# Shaping a nanobody to a plasmid stabilization protein

An arginine stands in a surface loop of the target, a plasmid stabilization protein from Sphingomonadaceae, close to a patch of nonpolar side chains. The binder is a nanobody that meets this site with its loops CDR1, CDR2 and CDR3. Every structure and outcome here is a model's prediction, plausible but untested by experiment.

Target sequence, possibly one domain of the protein: MRSLRISARAQAQLRKISAYIARESGHRGLADAFRRRLVQKGRRLASFPGTLGTARTDLGPDIRSTPVANYILIFRYTADTVDVLAVLHASCDTIAHFEAG

Starting nanobody: QVQLVETGGGLVQAGGSLRLSCAASGRSISDYNMAWFRQAPGTEREFVALISLLDYIQYADSVKGRFVISRDNDKNMAYLQMNSLKSEDTAIYYCGAVLLPGRTGTVTESEFAYWGQGTQVTVSS

This is the structural model for those sequences.
């Protein structure tokens, strides 16, 4: 079983996302629920004996992605860890694939 | 929203060097994948170089070993150092930015959300 690590970049992104959700919904509880959902997803990635997610060689070697609600978790596997490297909005600033919505 | 402005283009002799700069404003580029594309008259915009948000770098085969992409997140700048320039490098060079490219992982023009106006590079023989 691998341990879960969350990078400084991903932690900063999580803080921004949590602030956004709390502000837009008016409910800190929804921001807390999102954070729990993301941590639970990370723990599932760490506990699975194989590899999960979609390979993202465009972002770097060994980089993978998986959705969490309307966000994408960017991570990698090492022998002993799952490193969460970034958390980004799934449709934000991607042009042709997501602008149709 | 991100605004991008390219500078550093000009006329240079074959074998020479130029450094292109891409100044970003509106948002920090630290979370962005940054790329350079180029377009010669009568052609489609072609990929030149990419530096990912995680600092992974890719080059088009035609420029490998001659061009160097870099970024300075503190200055909100991306750069393209172009060495050993050839006449076929003559084009308008565009800086592009995107938070997350498409699911294929292929670097194409359609994957980028923001573009600068471009800067002309002309290589004389």
């Amino acid at each position: 079983m691998r341990s879960l690590r969350i990078s400084a970049r991903a932690q900063a992104q999580l803080r921004k996302i949590s602030a956004y959700i709390a502000r837009e919904s008016g409910h800190r509880g929804l921001a807390d629920a999102f954070r729990r959902r993301l941590v639970q997803k990370g723990r599932r990635l760490a506990s699975f004996p194989g590899t999960l997610g979609t390979a993202r060689t465009d972002l770097g070697p060994d980089i993978r992605s998986t959705p969490v609600a309307n966000y994408i978790l960017i991570f990698r596997y090492t022998a002993d860890t799952v490193d969460v490297l970034a958390v980004l909005h799934a449709s934000c600033d991607t042009i042709a694939h997501f602008e149709a919505g | 929203q991100v605004q991008l402005v390219e500078t550093g283009g000009g006329l240079v002799q074959a074998g020479g060097s130029l450094r292109l700069s891409c100044a970003a404003s509106g948002r920090s580029i630290s979370d962005y994948n940054m790329a350079w594309f180029r377009q010669a008259p009568g052609t489609e915009r072609e990929f030149v170089a990419l530096i990912s948000l995680l600092d992974y770098i890719q080059y088009a085969d035609s420029v490998k070993g001659r061009f160097v992409i870099s970024r300075d997140n503190d200055k909100n700048m991306a750069y393209l150092q172009m060495n050993s320039l050839k006449s076929e490098d003559t084009a308008i060079y565009y800086c592009g930015a995107v938070l997350l490219p498409g699911r294929t992982g292929t670097v194409t023009e359609s994957e980028f959300a923001y573009w600068g106006q471009g800067t002309q590079v002309t290589v004389s023989s």

Numbering is sequential along each chain, not by an antibody scheme. Mutations are always in the nanobody, and each step is compared with the parent sequence, the best design so far.

## CDR2, CDR3 and the nonpolar patch

How do Leu53Phe in CDR2 and Thr104Pro in CDR3 fare? They come out ahead in the prediction and enter the parent sequence. Leu53 packs against the target's Arg9 and hydrogen-bonds to it through the backbone. Phe53 keeps both contacts and also reaches the target's Leu59, Ile74, Ala86 and Leu88, a greasy surface suited to an aromatic ring. Pro104 rests on the target's Arg56, where threonine had no steady contact. Either mutation may account for the gain, which comes despite a lost hydrogen bond from the nanobody's Gln58.

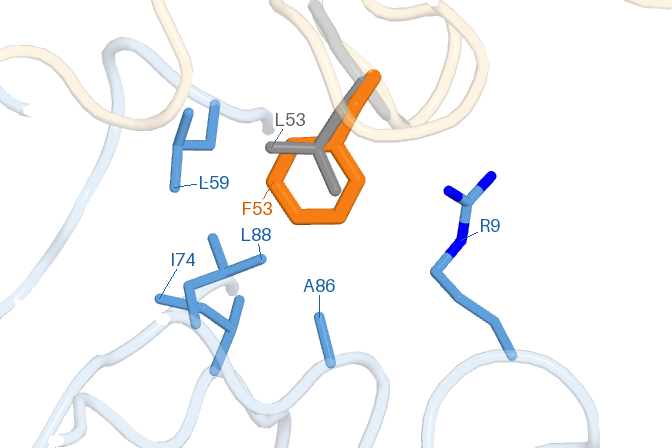
Leu53Phe beside target Arg9, Leu59, Ile74, Ala86 and Leu88, with the old side chain gray, the new one orange and target residues blue. Throughout, dashed lines are the polar contacts of just the one model drawn; only those that persist from model to model count as bonds in the text.

What happens with Phe53Leu and Pro104Glu? The design is far less likely to bind, by the model, which finds no reliable placement for it. Leucine offers the patch less surface, and glutamate puts a negative charge near the target's Asp58. The starting design docks with Leu53, so that mutation alone probably isn't the whole explanation.

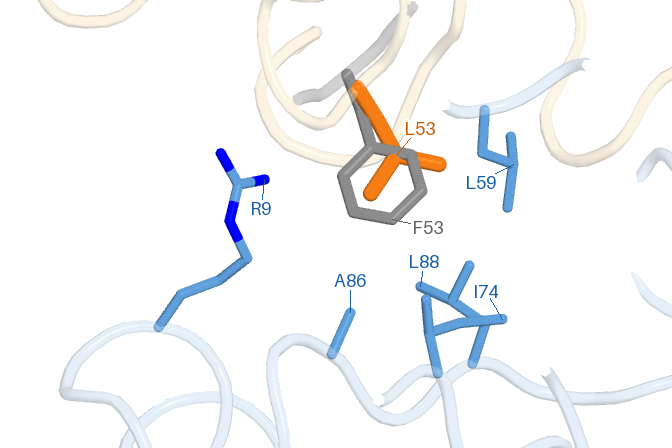
Phe53Leu with target Arg9, Leu59, Ile74, Ala86 and Leu88.

What do Pro101Phe and Gly102His do in CDR3? The model rates this variant more likely to bind, and both mutations are carried forward. Phe101 keeps proline's backbone hydrogen bond to the target's Arg56 and adds packing on its Asp58. His102 has no steady contact, while glycine only grazed the target's Ile95. The new packing is a plausible cause, though the two mutations are not separated.

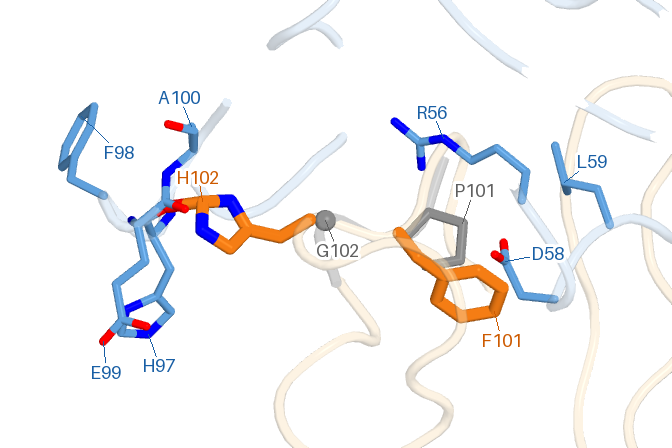
Pro101Phe and Gly102His with target residues including Arg56, Asp58 and Leu59.

How does the design take Phe53Ser with Phe112Trp in CDR3? It falls far behind in the prediction and has no dependable pose. Small, polar serine cannot cover the patch as Phe53 does. Phe112 only brushes the target's Ile95, so losing the ring at 53 seems the likelier cause, although tryptophan's bulk may contribute.

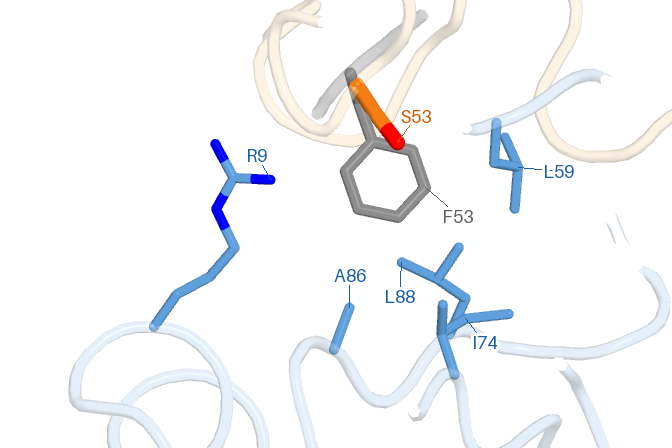
Phe53Ser with target Arg9, Leu59, Ile74, Ala86 and Leu88.

## Around the target's Arg56

What follows from Leu100Asp and Gly105Tyr in CDR3? The pair comes out behind in the prediction. Leu100 packs on the target's Arg56, Ile72 and Leu88; aspartate forms a salt bridge with Arg56 and still meets Leu88, but gives up Ile72. Tyr105 loses glycine's backbone hydrogen bond to the target's Asp58, although Pro104 gains one and Phe101 reaches the target's Leu59. The salt bridge apparently cannot repay the losses, perhaps because a charge sits poorly among nonpolar neighbors.

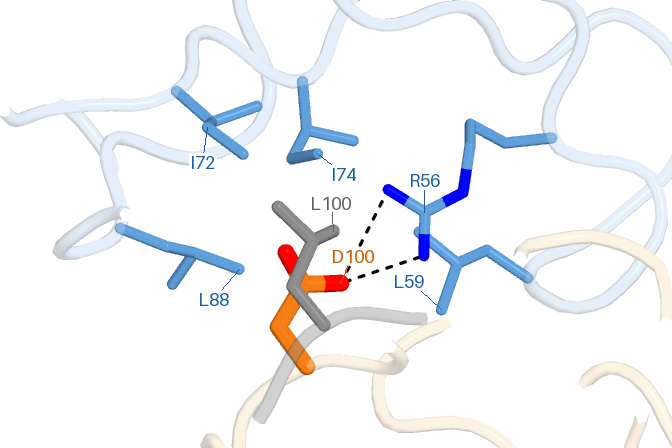
Leu100Asp with target Arg56, Leu59, Ile72, Ile74 and Leu88.

What is the effect of His102Leu with Pro104Leu? By the model, binding becomes much less likely. Leu102 gains packing on the target's Ile95 and Phe98, and the nanobody's Leu99 reaches the target's Thr94. However, Leu104 keeps only Arg56 of proline's target partners, Thr54 and Arg56. Leu100 also leaves Arg56, and Gly105 loses its hydrogen bond. Proline's rigid ring may hold CDR3 in a shape that supports those contacts.

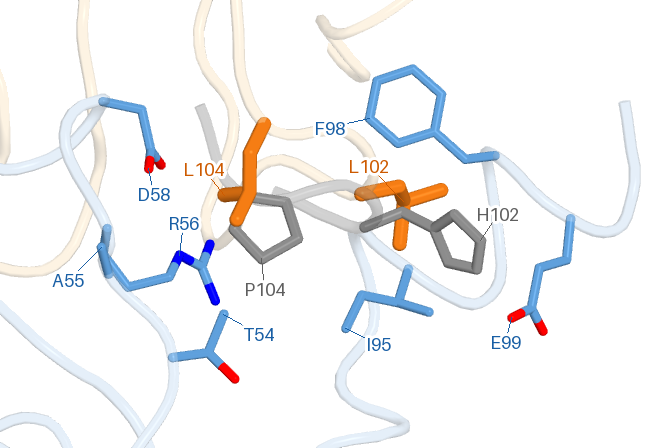
Pro104Leu and His102Leu with target residues including Thr54, Arg56, Ile95 and Phe98.

## The patch and the center of CDR3

Where do Phe53Leu and Arg103Gly leave the design? They leave it far behind in the prediction. Leu53 keeps the backbone hydrogen bond to the target's Arg9 but packs only on its Leu59. Arg103 had no steady contact, and glycine just skims the target's Asp58, yet Pro104 and Gly105 both lose their holds. A less well covered patch and a more flexible CDR3 could each be responsible.

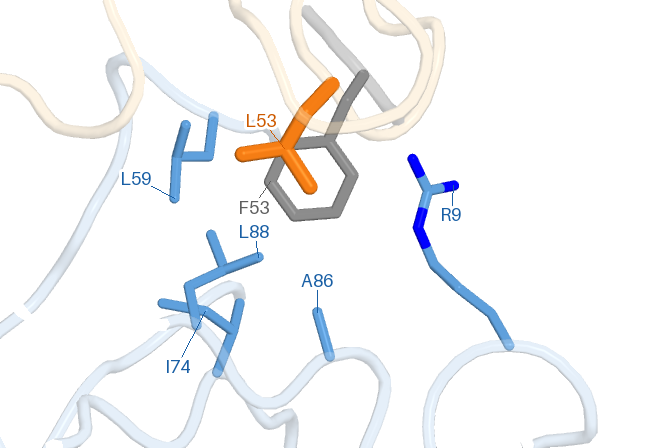
Phe53Leu with target Arg9, Leu59, Ile74, Ala86 and Leu88.

How do Phe101Trp and His102Ile compare with the parent sequence? They are less likely to bind, by the model. Trp101 packs on the target's Asp58 and Leu59 but lacks the backbone hydrogen bond to its Arg56. The nanobody shifts, and Leu100 comes off Arg56 too. Neither residue at 102 makes steady contact, so the larger ring at 101 may be displacing the loop.

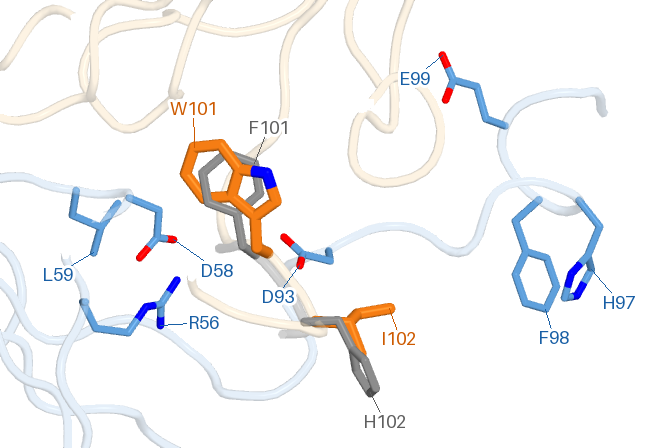
Phe101Trp and His102Ile with target residues including Arg56, Asp58 and Leu59.

What comes of Pro104Tyr with Tyr114Ala, near the end of CDR3? The predicted chance of binding drops sharply, and no convincing pose emerges. Proline's contacts with the target's Thr54 and Arg56 are at stake, along with its restraint on the backbone. Tyr114 has no steady target contact in this parent sequence, though it might support the loop.

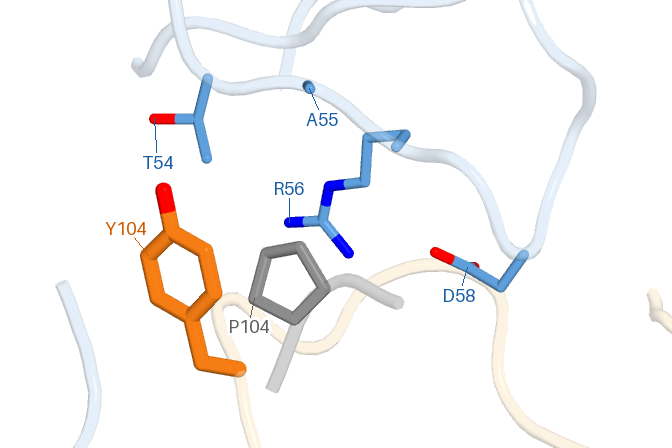
Pro104Tyr, laid onto the earlier design's pose, with target Thr54, Ala55, Arg56 and Asp58.

What about Leu99Trp and Leu100Arg in CDR3? The prediction puts them far behind. Trp99 packs on the target's Leu88, Ser91, Cys92 and Ile95, where leucine made only glancing contact. Arg100 trades leucine's packing on the target's Arg56, Ile72 and Leu88 for a hydrogen bond to the backbone of its Ala90, and the pose shifts. As with aspartate, a charge seems a poor substitute for Leu100, though tryptophan may also push the loop aside.

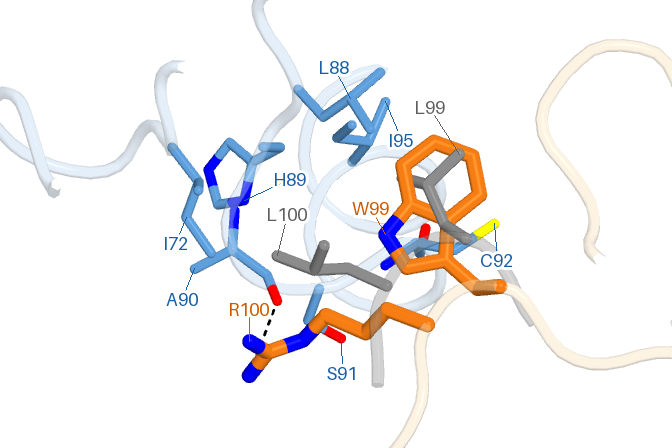
Leu100Arg and Leu99Trp with target residues including Ile72, Leu88, Ala90, Cys92 and Ile95.

## The rim near the target's Asp58

What results from Asn33Glu in CDR1 and Leu50Val in CDR2? The model finds this design far less likely to bind and cannot place it with confidence. Asn33 only grazes the target's Leu59, and Leu50 its Asp58, so lost contacts explain little. Glutamate's charge may be unwelcome beside that nonpolar and acidic pair.

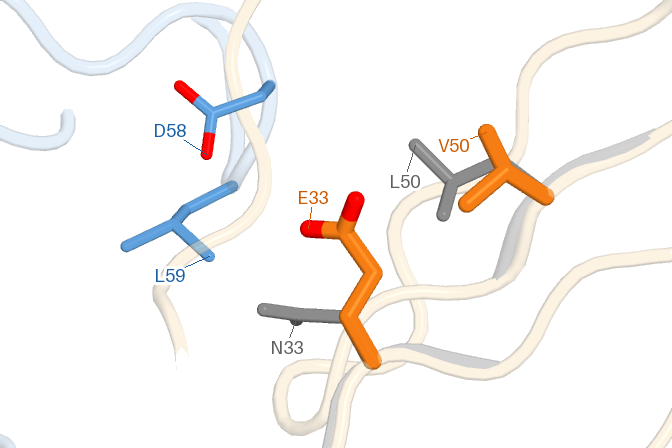
Asn33Glu and Leu50Val, laid onto the earlier design's pose, with target Asp58 and Leu59.

How do Leu50Asn and Thr108Arg in CDR3 perform? They come out ahead in the prediction, and the parent sequence takes both. Asn50 brushes the target's Asp58 as leucine did, and position 108 has no steady contact before or after. Elsewhere, the nanobody's Ala113 gains packing on the target's Asp93. The mutated residues' own contacts do not explain the gain, which may be indirect.

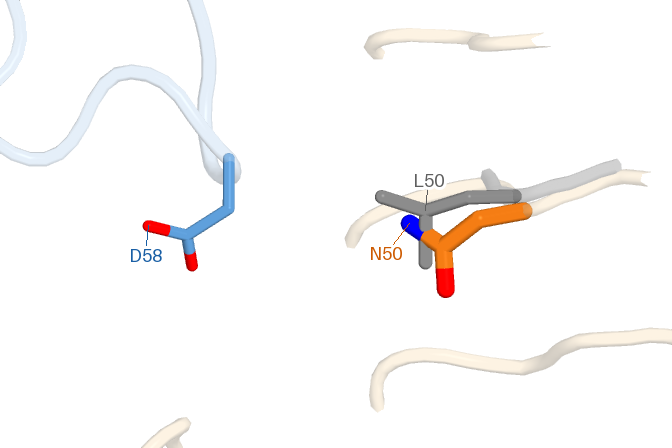
Leu50Asn beside target Asp58.

## The end of CDR3 and the loops it accompanies

What do Val98Leu and Tyr114Asn in CDR3 bring? Binding is much less likely, by the model. In this parent sequence Tyr114 hydrogen-bonds to the target's Asp93, and the shorter asparagine does not. Leu98 loses valine's faint touch on the target's Thr94, and Ala113 comes off Asp93. This edge of the interface appears to let go.

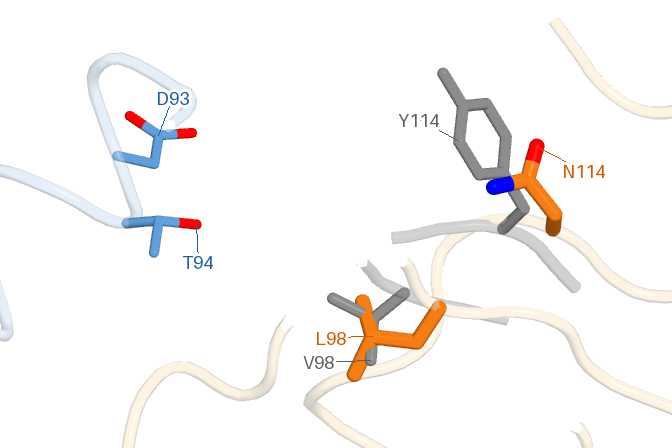
Val98Leu and Tyr114Asn with target Asp93 and Thr94.

How does Pro104Ser with Ala113Ser turn out? It comes out behind in the prediction. Ser104 still packs on the target's Arg56 and adds a hydrogen bond to the backbone of its Ala55, while Ser113 loses alanine's contact with the target's Asp93. That loss, or a looser loop without proline, may outweigh the added bond.

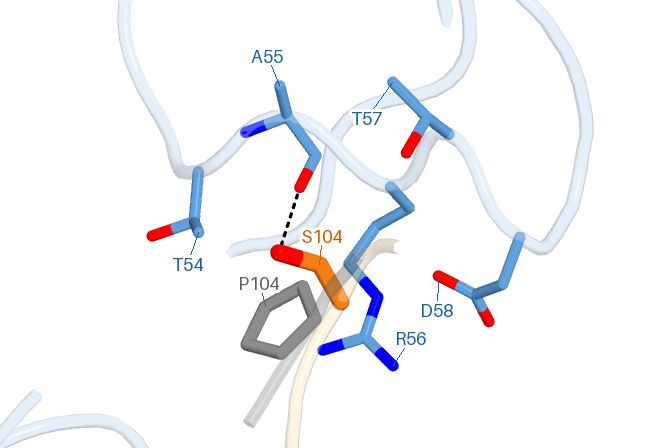
Pro104Ser with target Thr54, Ala55, Arg56, Thr57 and Asp58.

What changes with Asn50Thr and Tyr114His? The model judges binding less likely. Thr50 gives up a slight contact with the target's Asp58, and His114 loses the hydrogen bond to its Asp93. Histidine can donate such a bond but probably lacks tyrosine's reach.

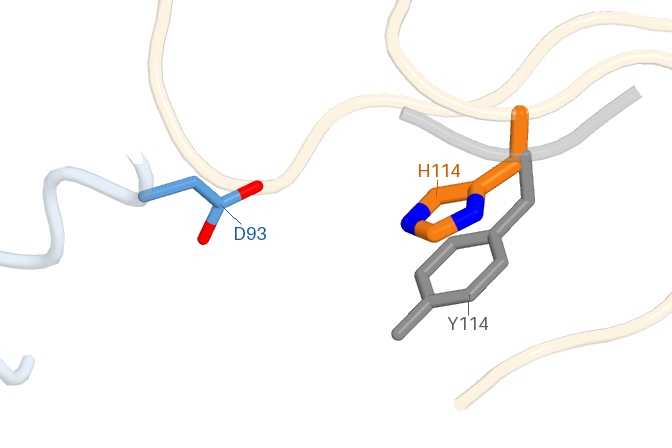
Tyr114His beside target Asp93.

How does the nanobody respond to Tyr56Ile in CDR2 and Tyr114Leu? It lands far behind in the prediction, without a trustworthy pose. Tyr56 lies across the target's Leu59, Gly60 and Pro61, a stretch that a flat ring probably covers better than branched isoleucine. Leucine has no hydroxyl to offer the target's Asp93. Either loss could matter.

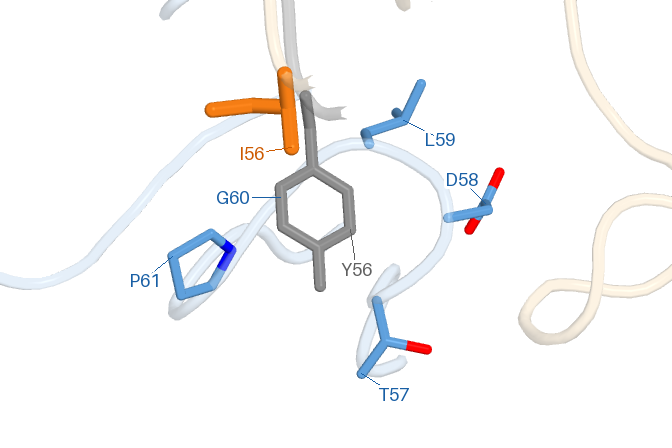
Tyr56Ile with target Thr57, Asp58, Leu59, Gly60 and Pro61.

What is the result of Pro104Gln with Tyr114Trp? This design is far less likely to bind, by the model. Gln104 extends proline's packing on the target's Arg56 to its Thr54 and Ala55, but Trp114 only skims the target's Asp93, with no hydrogen bond. Wider contact seems not to make up for losing proline's stiffness, tyrosine's hydroxyl, or both.

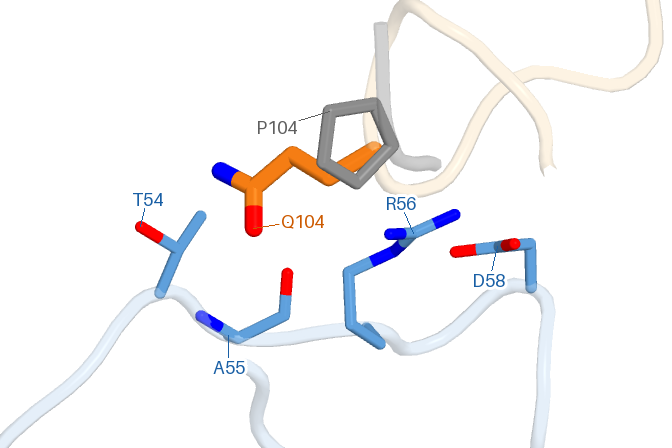
Pro104Gln with target Thr54, Ala55, Arg56 and Asp58.

## What the target wants

The best design overall carries Leu53Phe, Thr104Pro, Pro101Phe, Gly102His, Leu50Asn and Thr108Arg. It comes out far ahead of the start in the prediction, with a confidently modelled interface.

Final nanobody: QVQLVETGGGLVQAGGSLRLSCAASGRSISDYNMAWFRQAPGTEREFVANISFLDYIQYADSVKGRFVISRDNDKNMAYLQMNSLKSEDTAIYYCGAVLLFHRPGTVRESEFAYWGQGTQVTVSS

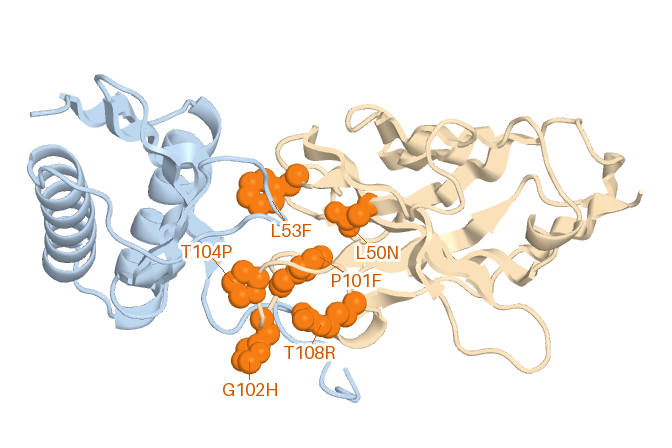
The final complex, with the target pale blue, the nanobody pale orange and side chains that differ from the start as orange spheres.

The predictions favor nonpolar cover from CDR2: Phe53 on the patch formed by the target's Leu59, Ile74, Ala86 and Leu88, and Tyr56 along its Leu59 to Pro61. The nanobody's Leu54 packs on the target's Ile63 and Leu85, Ser52 hydrogen-bonds to the backbone of its Leu59, and Asp31 pairs with its Arg9 and Gln13, though no step tests these three.

In CDR3, they favor uncharged Leu100, aromatic Phe101 and rigid Pro104 around the target's Arg56 and Asp58, with backbone hydrogen bonds from Phe101 and Gly105. At the edge, Ala113 packs on the target's Asp93 and Tyr114 supplies a hydrogen bond to it.

The model disfavors designs that shrink position 53, put a charge at 100, enlarge 101 to tryptophan, or replace Pro104 or either interface tyrosine. Because mutations come in pairs, each of these preferences is an inference. Several variants gain contacts and still fall behind, so the predictions favor adding contacts only where the existing ones survive.